The surface in question lies on a four-helix bundle copper-binding protein from Persephonella sp. and spans two helices and the loop between them. One helix mixes acidic and small polar side chains with leucines and a valine, while the other presents lysines, a glutamate, a methionine, a serine and an isoleucine.

Target sequence: MSKKLKFGLINLIFFKLSFAQSISELQIKYQKLACKILEKSYQTCFEASQRLNIFKDSDGCNELSLEILSATVEEYKKTDKAFMELAKRASIVCFKACMGDDEVLNNIRNECNTR

The starting design is a helical minibinder of 94 residues: SEEEAEEAELEREYRRVLELLRRFQQKFFGGETDFAQEIADLEKVLERVRANKARIEALLKRRNTPSVRDLFERADSLEKGAETLLKQAQMSHG

Co-folded model of the target and the binder:
Amino acid sequence: MSKKLKFGLINLIFFKLSFAQSISELQIKYQKLACKILEKSYQTCFEASQRLNIFKDSDGCNELSLEILSATVEEYKKTDKAFMELAKRASIVCFKACMGDDEVLNNIRNECNTR
Amino acid sequence: SEEEAEEAELEREYRRVLELLRRFQQKFFGGETDFAQEIADLEKVLERVRANKARIEALLKRRNTPSVRDLFERADSLEKGAETLLKQAQMSHG
Repeated sequence: MSKKLKFGLINLIFFKLSFAQSISELQIKYQKLACKILEKSYQTCFEASQRLNIFKDSDGCNELSLEILSATVEEYKKTDKAFMELAKRASIVCFKACMGDDEVLNNIRNECNTR
Repeated sequence: SEEEAEEAELEREYRRVLELLRRFQQKFFGGETDFAQEIADLEKVLERVRANKARIEALLKRRNTPSVRDLFERADSLEKGAETLLKQAQMSHG
């Protein structure tokens, strides 16, 4: 095994490790933001569905989901594509929470490791 | 009364535009790649949302009841939701 091959492999490993660490840090920050937004959306819409007596009412839950969509964008004042996709996910989570989909809560908790 | 009938008409129109927005949202989530016609349709739905909100606001000035206030607040929220959905569709289309 030549020394040139070892040096090339070592440099490639260092490059990949540095790039992976930067991506990991960015993914962790995005994940924390996403978890905050999705958990808030679930809790808000589940509580609102009970308070407004629209639990499992498709029309009422659709209204809530559109309200969460616009409210999320307005609260964070972000219009980049990644955030708009997150706001869309929050709207979907809201609708499912309002419709009584317990699986979405479990998925959020597993993804976010929250209590 | 005429005002009760007007409120019911505005509620029905509110529900129609809400259903149209739900249909657009479902198509948009489905990952379709060419949204030019859907964006044009969504712009027309937004015009209807705004027109209905304006009619509700006019009714609110004549009949300031909890039910008309609630309908106005819901219409205002729907307008904001429709504007956000349009922004998302425009960003995805190009």

All structures and binding outcomes here are computed predictions, with no experiment behind them. Each design is made from, and compared with, the best one so far, called the template. Replacements are always in the binder.

The first design pairs Gln25His in helix 1 with Leu78Ala in helix 3, and computed binding goes down. Neither it nor the starting design can be placed reliably on the target, so contacts offer no explanation, and the two replacements cannot be judged separately.

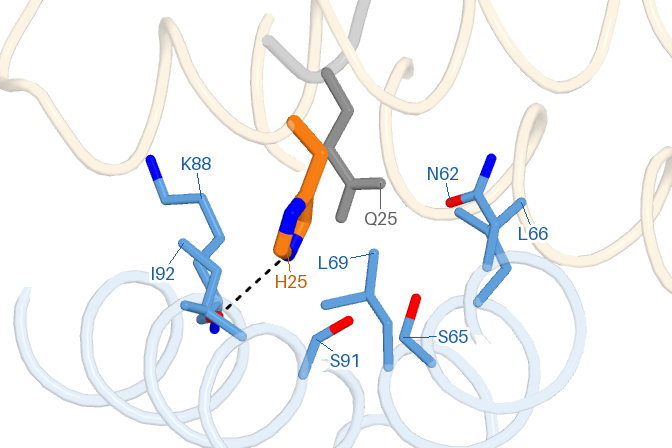
Gln25His is shown with the old side chain in gray, the new one in orange, and target Asn62, Ser65, Leu66, Leu69, Lys88, Ser91 and Ile92 in blue. Each close-up shows one of several predicted models, with close polar atoms joined by dashes; the text follows the consensus of the predictions, so the two can differ.

Leu21Phe, in helix 1 of the starting design, is predicted to be deleterious. An aromatic ring replaces a branched aliphatic side chain, but the binding mode is uncertain with either, leaving the cause open.

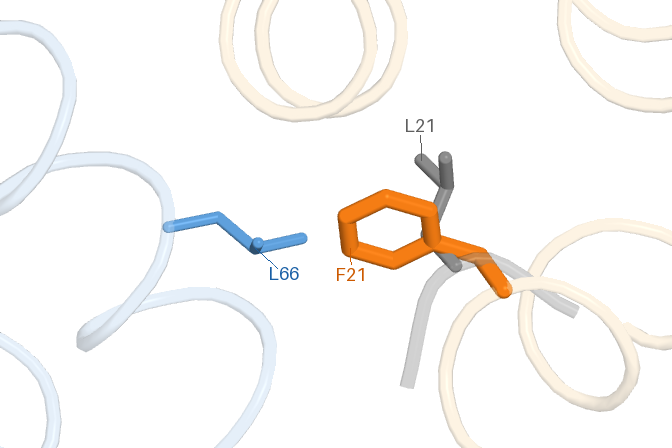
Leu21Phe is shown with target Leu66.

Leu21Trp puts a larger ring at the same position and also lowers computed binding. There is still no dependable placement to interpret, and the starting design remains the template.

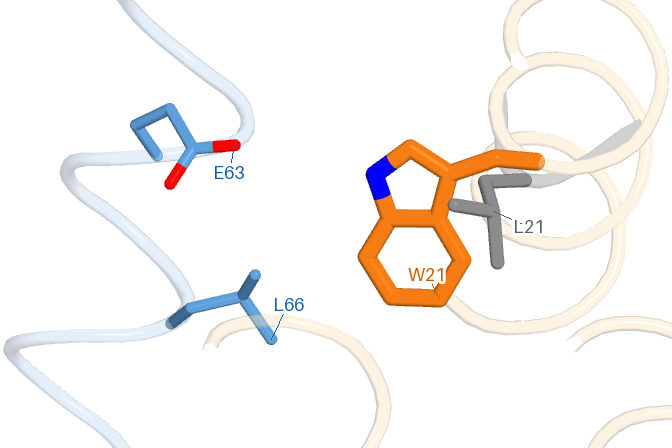
Leu21Trp is shown with target Glu63 and Leu66, the old binder overlaid on the new pose.

With Ser77Lys, in helix 3, computed binding goes up. The binder now takes a well-defined position, in which Lys77 lies against target Glu67 and forms a salt bridge with it. A long, positive side chain can reach a carboxylate that serine probably cannot, which may help anchor the helix. This design becomes the template.

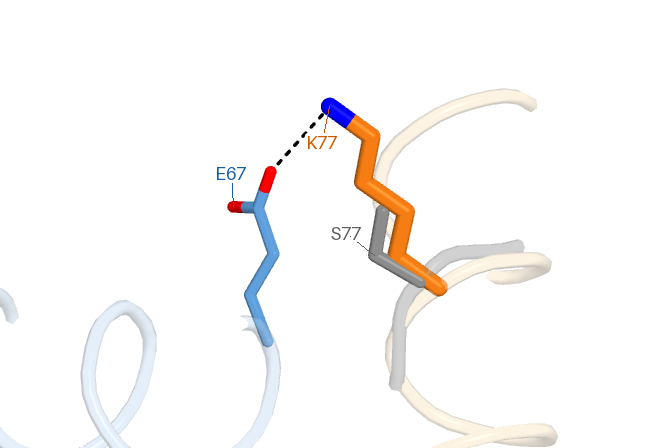
Ser77Lys is shown with target Glu67.

Thr84Trp, further along helix 3, is predicted to be strongly deleterious. Thr84 nestles against target Leu69, Ser70 and Val73, whereas the tryptophan variant has no reliable docking. The likely reason is that the helices approach too closely here to admit an indole ring.

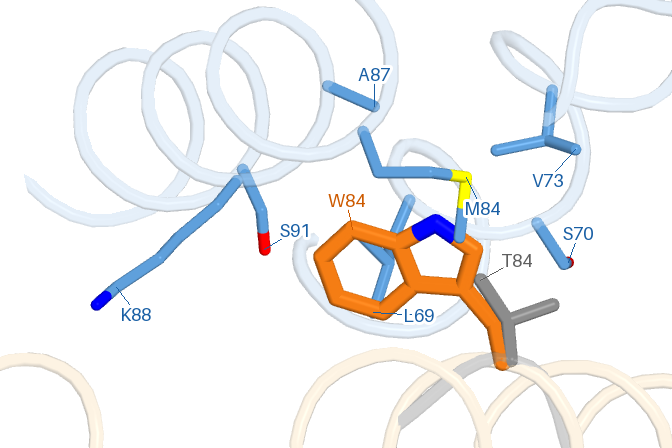
Thr84Trp is overlaid on the earlier design's pose, with target Leu69, Ser70, Val73, Met84, Ala87, Lys88 and Ser91.

At the neighboring position, Leu85Phe reduces computed binding. Leu85 makes a hydrophobic contact with target Leu69, and with phenylalanine the arrangement of the complex becomes uncertain. Both side chains are nonpolar, so size or shape is the more plausible problem.

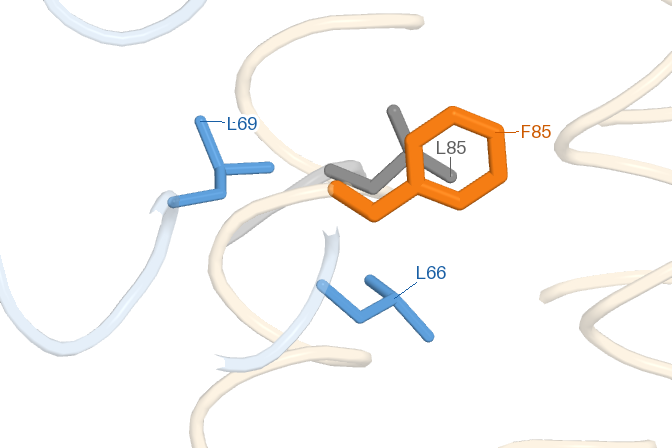
Leu85Phe is shown with target Leu66 and Leu69.

Arg22Glu reverses a charge in helix 1, and computed binding falls sharply. Arg22 rests against target Asn62, and without it no clear binding mode remains. Because target Asp59 and Glu63 flank that asparagine, a glutamate may be repelled.

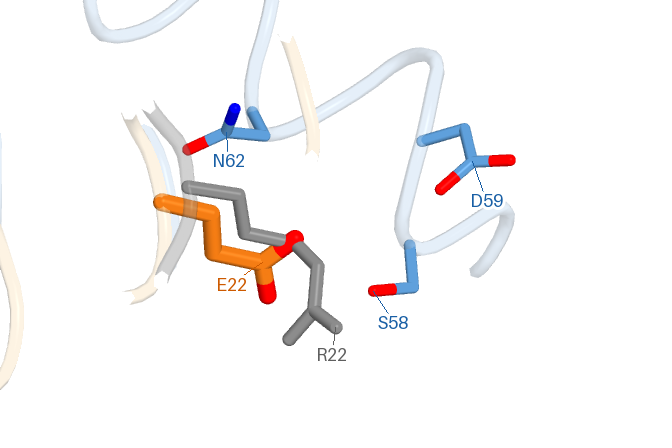
Arg22Glu is shown with target Ser58, Asp59 and Asn62.

The next design combines Phe28Ile in helix 1 with Met91Ile in helix 3 and is predicted to be strongly beneficial. Phe28 lies against target Lys88 and makes a backbone hydrogen bond to it, while Ile28 only grazes it. Ile91 keeps methionine's contacts with target Lys81 and Met84 but drops the one with Asp80. Meanwhile, binder Phe29 gains contacts with target Leu69 and Ser91. The benefit may thus come from better seating of Phe29, though neither replacement can be credited alone. Both enter the template.

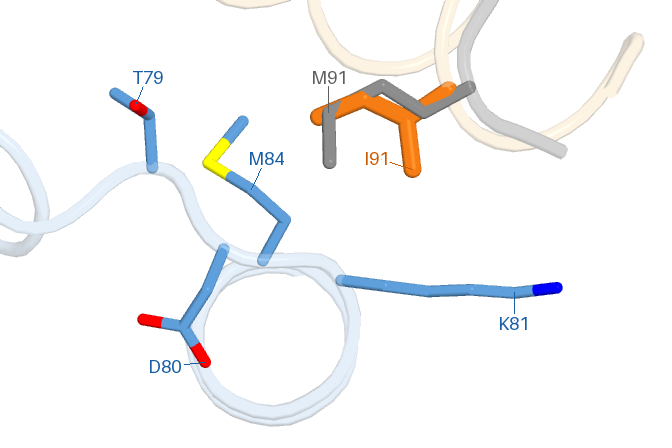
Met91Ile is shown with target Thr79, Asp80, Lys81 and Met84.

Leu85Trp and Ile91Arg, both in helix 3, together send computed binding far down. In the template, Leu85 just brushes target Leu69 and Ile91 sits against target Lys81 and Met84. The variant has no settled position. Excess bulk at 85 or a positive charge near Lys81 could each be responsible.

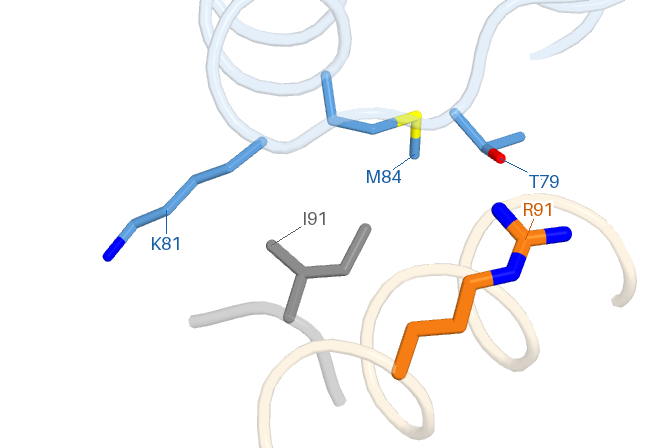
Ile91Arg is overlaid on the earlier design's pose, with target Thr79, Lys81 and Met84.

Leu21Phe, now made in the current template, is predicted to be strongly deleterious. Leu21 meets target Leu66, but Phe21 holds no consistent contact with the target. Leucine against leucine seems to give a fit that a flat, rigid ring cannot reproduce.

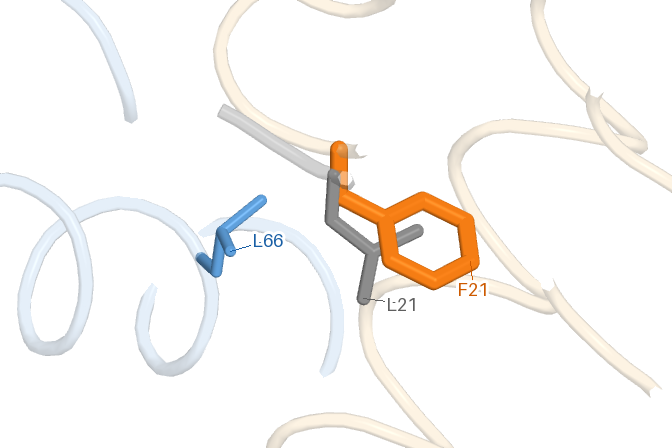
Leu21Phe is shown beside target Leu66.

Leu21Gly removes that side chain altogether, and computed binding drops steeply. Nothing is left at this position to cover target Leu66, and the docking becomes unreliable. Glycine also tends to destabilize helices. Taken with the aromatic variants, this suggests that the position needs a medium-sized aliphatic residue.

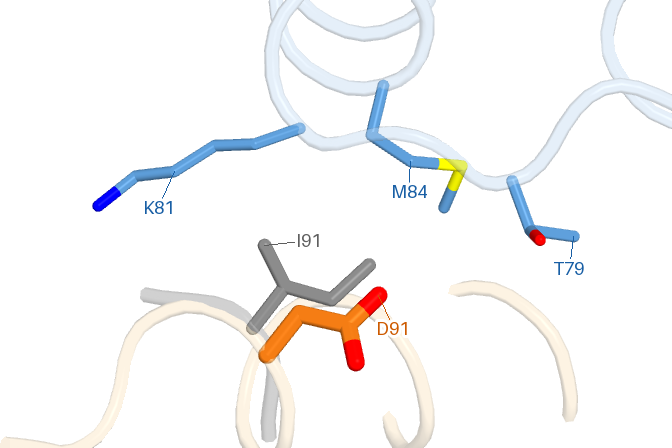
Leu21Gly is shown with target Leu66.

For Ile91Asp, the prediction is strongly deleterious. Isoleucine's contacts with target Lys81 and Met84 give way to an ill-defined complex. Although aspartate could in principle pair with the lysine, nonpolar contact appears to matter more here.

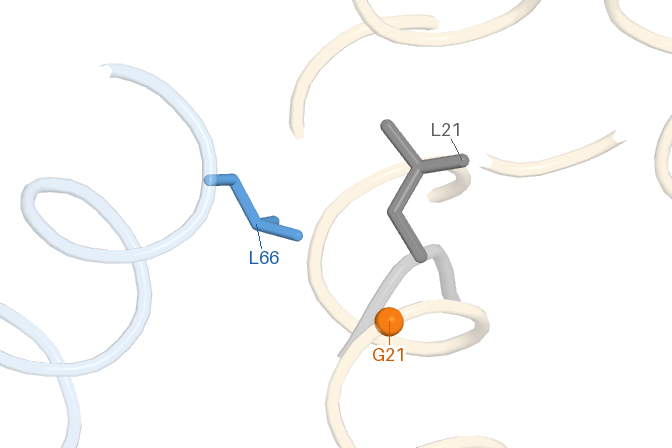
Ile91Asp is shown with target Thr79, Lys81 and Met84.

When Arg22Trp and Phe29Tyr are made together in helix 1, computed binding goes down. Trp22 keeps the contact with target Asn62 and adds one with Phe95. Tyr29 keeps target Lys88 and Ile92 but loses Leu69 and Ser91. The cost could lie in the missing positive charge, the added hydroxyl beside a largely nonpolar patch, or both.

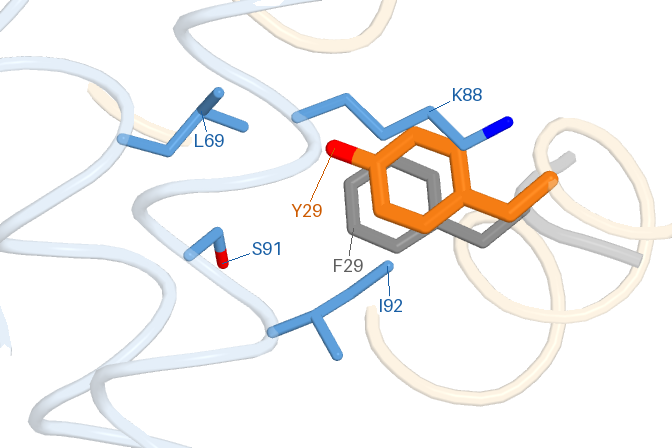
Phe29Tyr is shown with target Leu69, Lys88, Ser91 and Ile92.

Arg74Glu, in helix 3, brings a large fall in computed binding. Arg74 makes only glancing contact with target Glu63, yet the glutamate variant cannot be placed with confidence. Repulsion between carboxylates, which needs no direct contact, is a reasonable explanation.

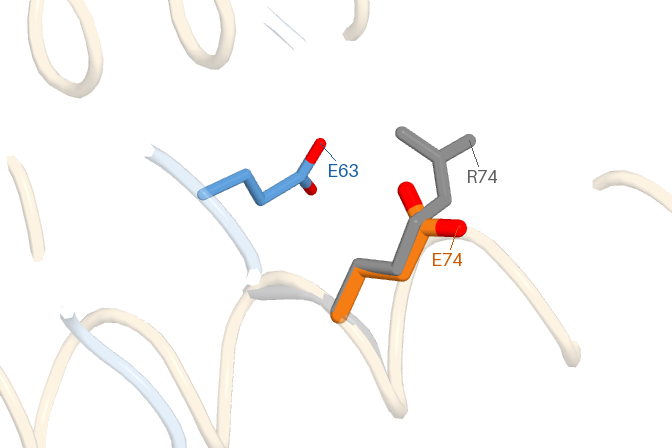
Arg74Glu is overlaid on the earlier design's pose, with target Glu63.

Arg74Thr puts an uncharged residue there and is likewise predicted to be strongly deleterious. Threonine skims target Glu63 much as arginine does, so the contacts do not explain the result. Repulsion cannot account for both variants, which points instead to a need for arginine's positive charge or reach.

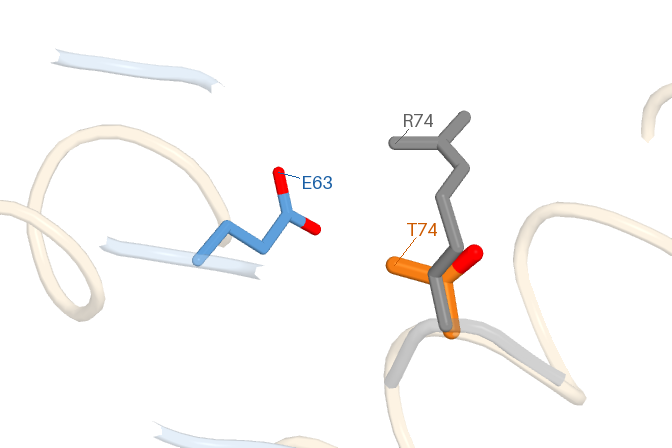
Arg74Thr is shown with target Glu63.

Tyr14Phe, in helix 1, raises computed binding. The ring stays against target Glu63 but loses its hydrogen bond to it, and binder Arg74 gains a salt bridge with that same glutamate. Removing the hydroxyl may free the carboxylate for a charged partner. Although binder Phe29 loses its contacts with target Leu69 and Ser91, this design becomes the template.

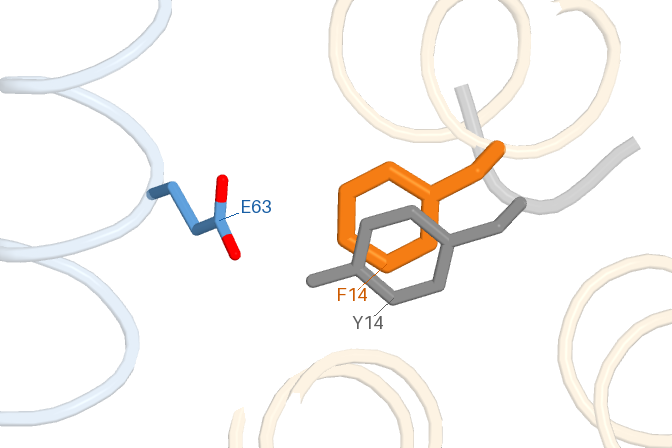
Tyr14Phe is shown with target Glu63.

Lys87Tyr, in helix 3, is predicted to be beneficial. Tyrosine retains lysine's contacts with target Thr79 and Met84 and adds a hydrogen bond to the backbone of Thr79, in the loop. A ring tipped with a hydroxyl plausibly suits both the methionine and the exposed backbone. Elsewhere, binder Phe29 gains a backbone hydrogen bond to target Lys88, and binder Ile91 loses touch with target Lys81. The replacement is carried into the template.

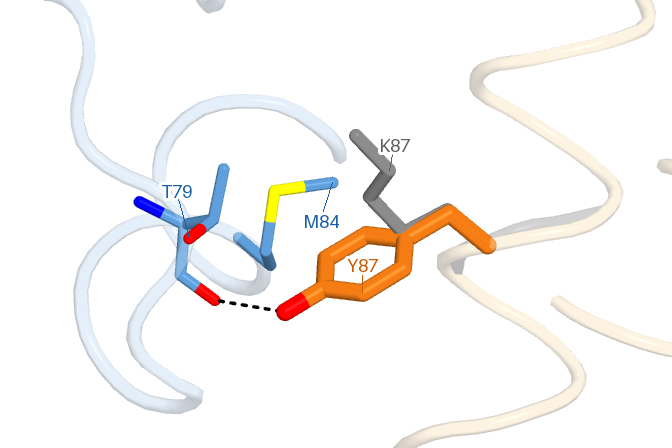
Lys87Tyr is shown with target Thr79 and Met84.

With Gly81Trp, also in helix 3, computed binding goes down. Gly81 has only marginal contact with target Leu66, Leu69 and Ser70. Tryptophan lies against target Leu66 and Glu67 and hydrogen bonds to the latter, while binder Gln25 gains hydrogen bonds to target Asn62 and Ser65 and a contact with Leu66. Binder Glu19 also ceases to sit near the like-charged target Asp59. However, binder Phe14 parts from target Glu63, and binder Leu21 from target Leu66. The indole seems to displace helix 1, at a cost the new contacts do not repay.

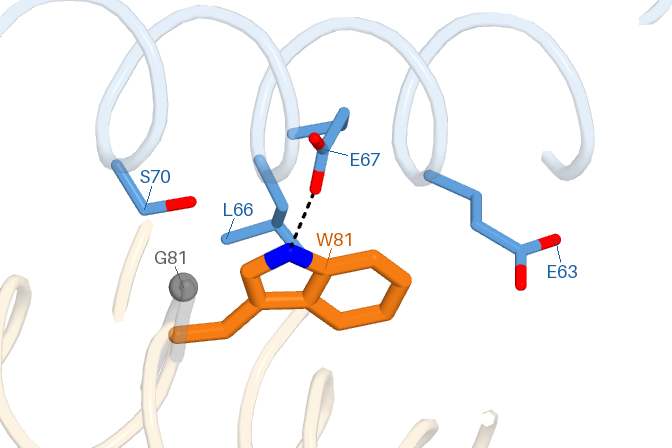
Gly81Trp is shown with target Glu63, Leu66, Glu67 and Ser70.

The best design overall carries Tyr14Phe, Phe28Ile, Ser77Lys, Lys87Tyr and Met91Ile. Its computed binding is far better than that of the starting design, and its interface is predicted with confidence.

Final sequence: SEEEAEEAELEREFRRVLELLRRFQQKIFGGETDFAQEIADLEKVLERVRANKARIEALLKRRNTPSVRDLFERADKLEKGAETLLYQAQISHG

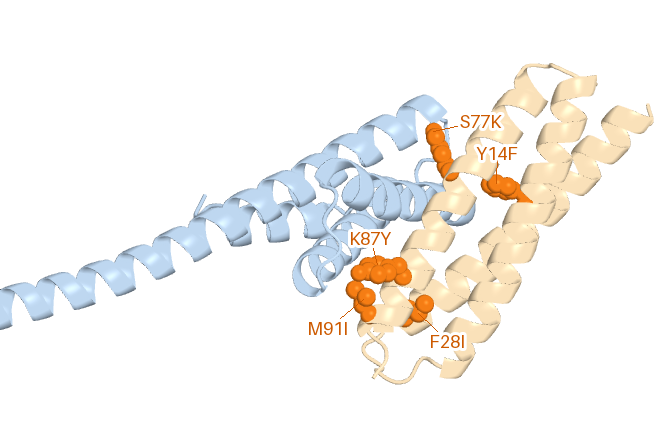
The whole final complex is shown with the target in pale blue, the binder in pale orange, and side chains that differ from the start as orange spheres.

The predictions favor a binder that lays helices 1 and 3 on this target and meets its acidic stretch with long, positive side chains. Binder Lys77 pairs with target Glu67, Arg74 pairs with target Glu63, and Arg22 rests on target Asn62. Beside Glu63, phenylalanine is preferred to tyrosine at binder position 14. Binder Glu19 remains close to target Asp59, a possible repulsion whose removal is untested by any replacement at that position.

Across the middle of the site, the predictions favor closely fitted side chains: Leu21 on target Leu66, a compact Thr84 on target Leu69 and Ser70, Leu85 on target Leu69, and Phe29 among target Leu69, Lys88 and Ile92. Toward the loop, they favor a hydrogen-bonding aromatic at binder position 87 and a nonpolar residue at 91, both joining binder Gln88 around target Met84. The isoleucines at 28 and 91 are supported over the original residues only as a pair.

The changes to avoid, on these predictions, are acidic residues at binder positions 22, 74 and 91, loss of the arginine at 74, glycine at 21, and bulky aromatic rings at 21, 81, 84 and 85, even where a ring makes new contacts of its own.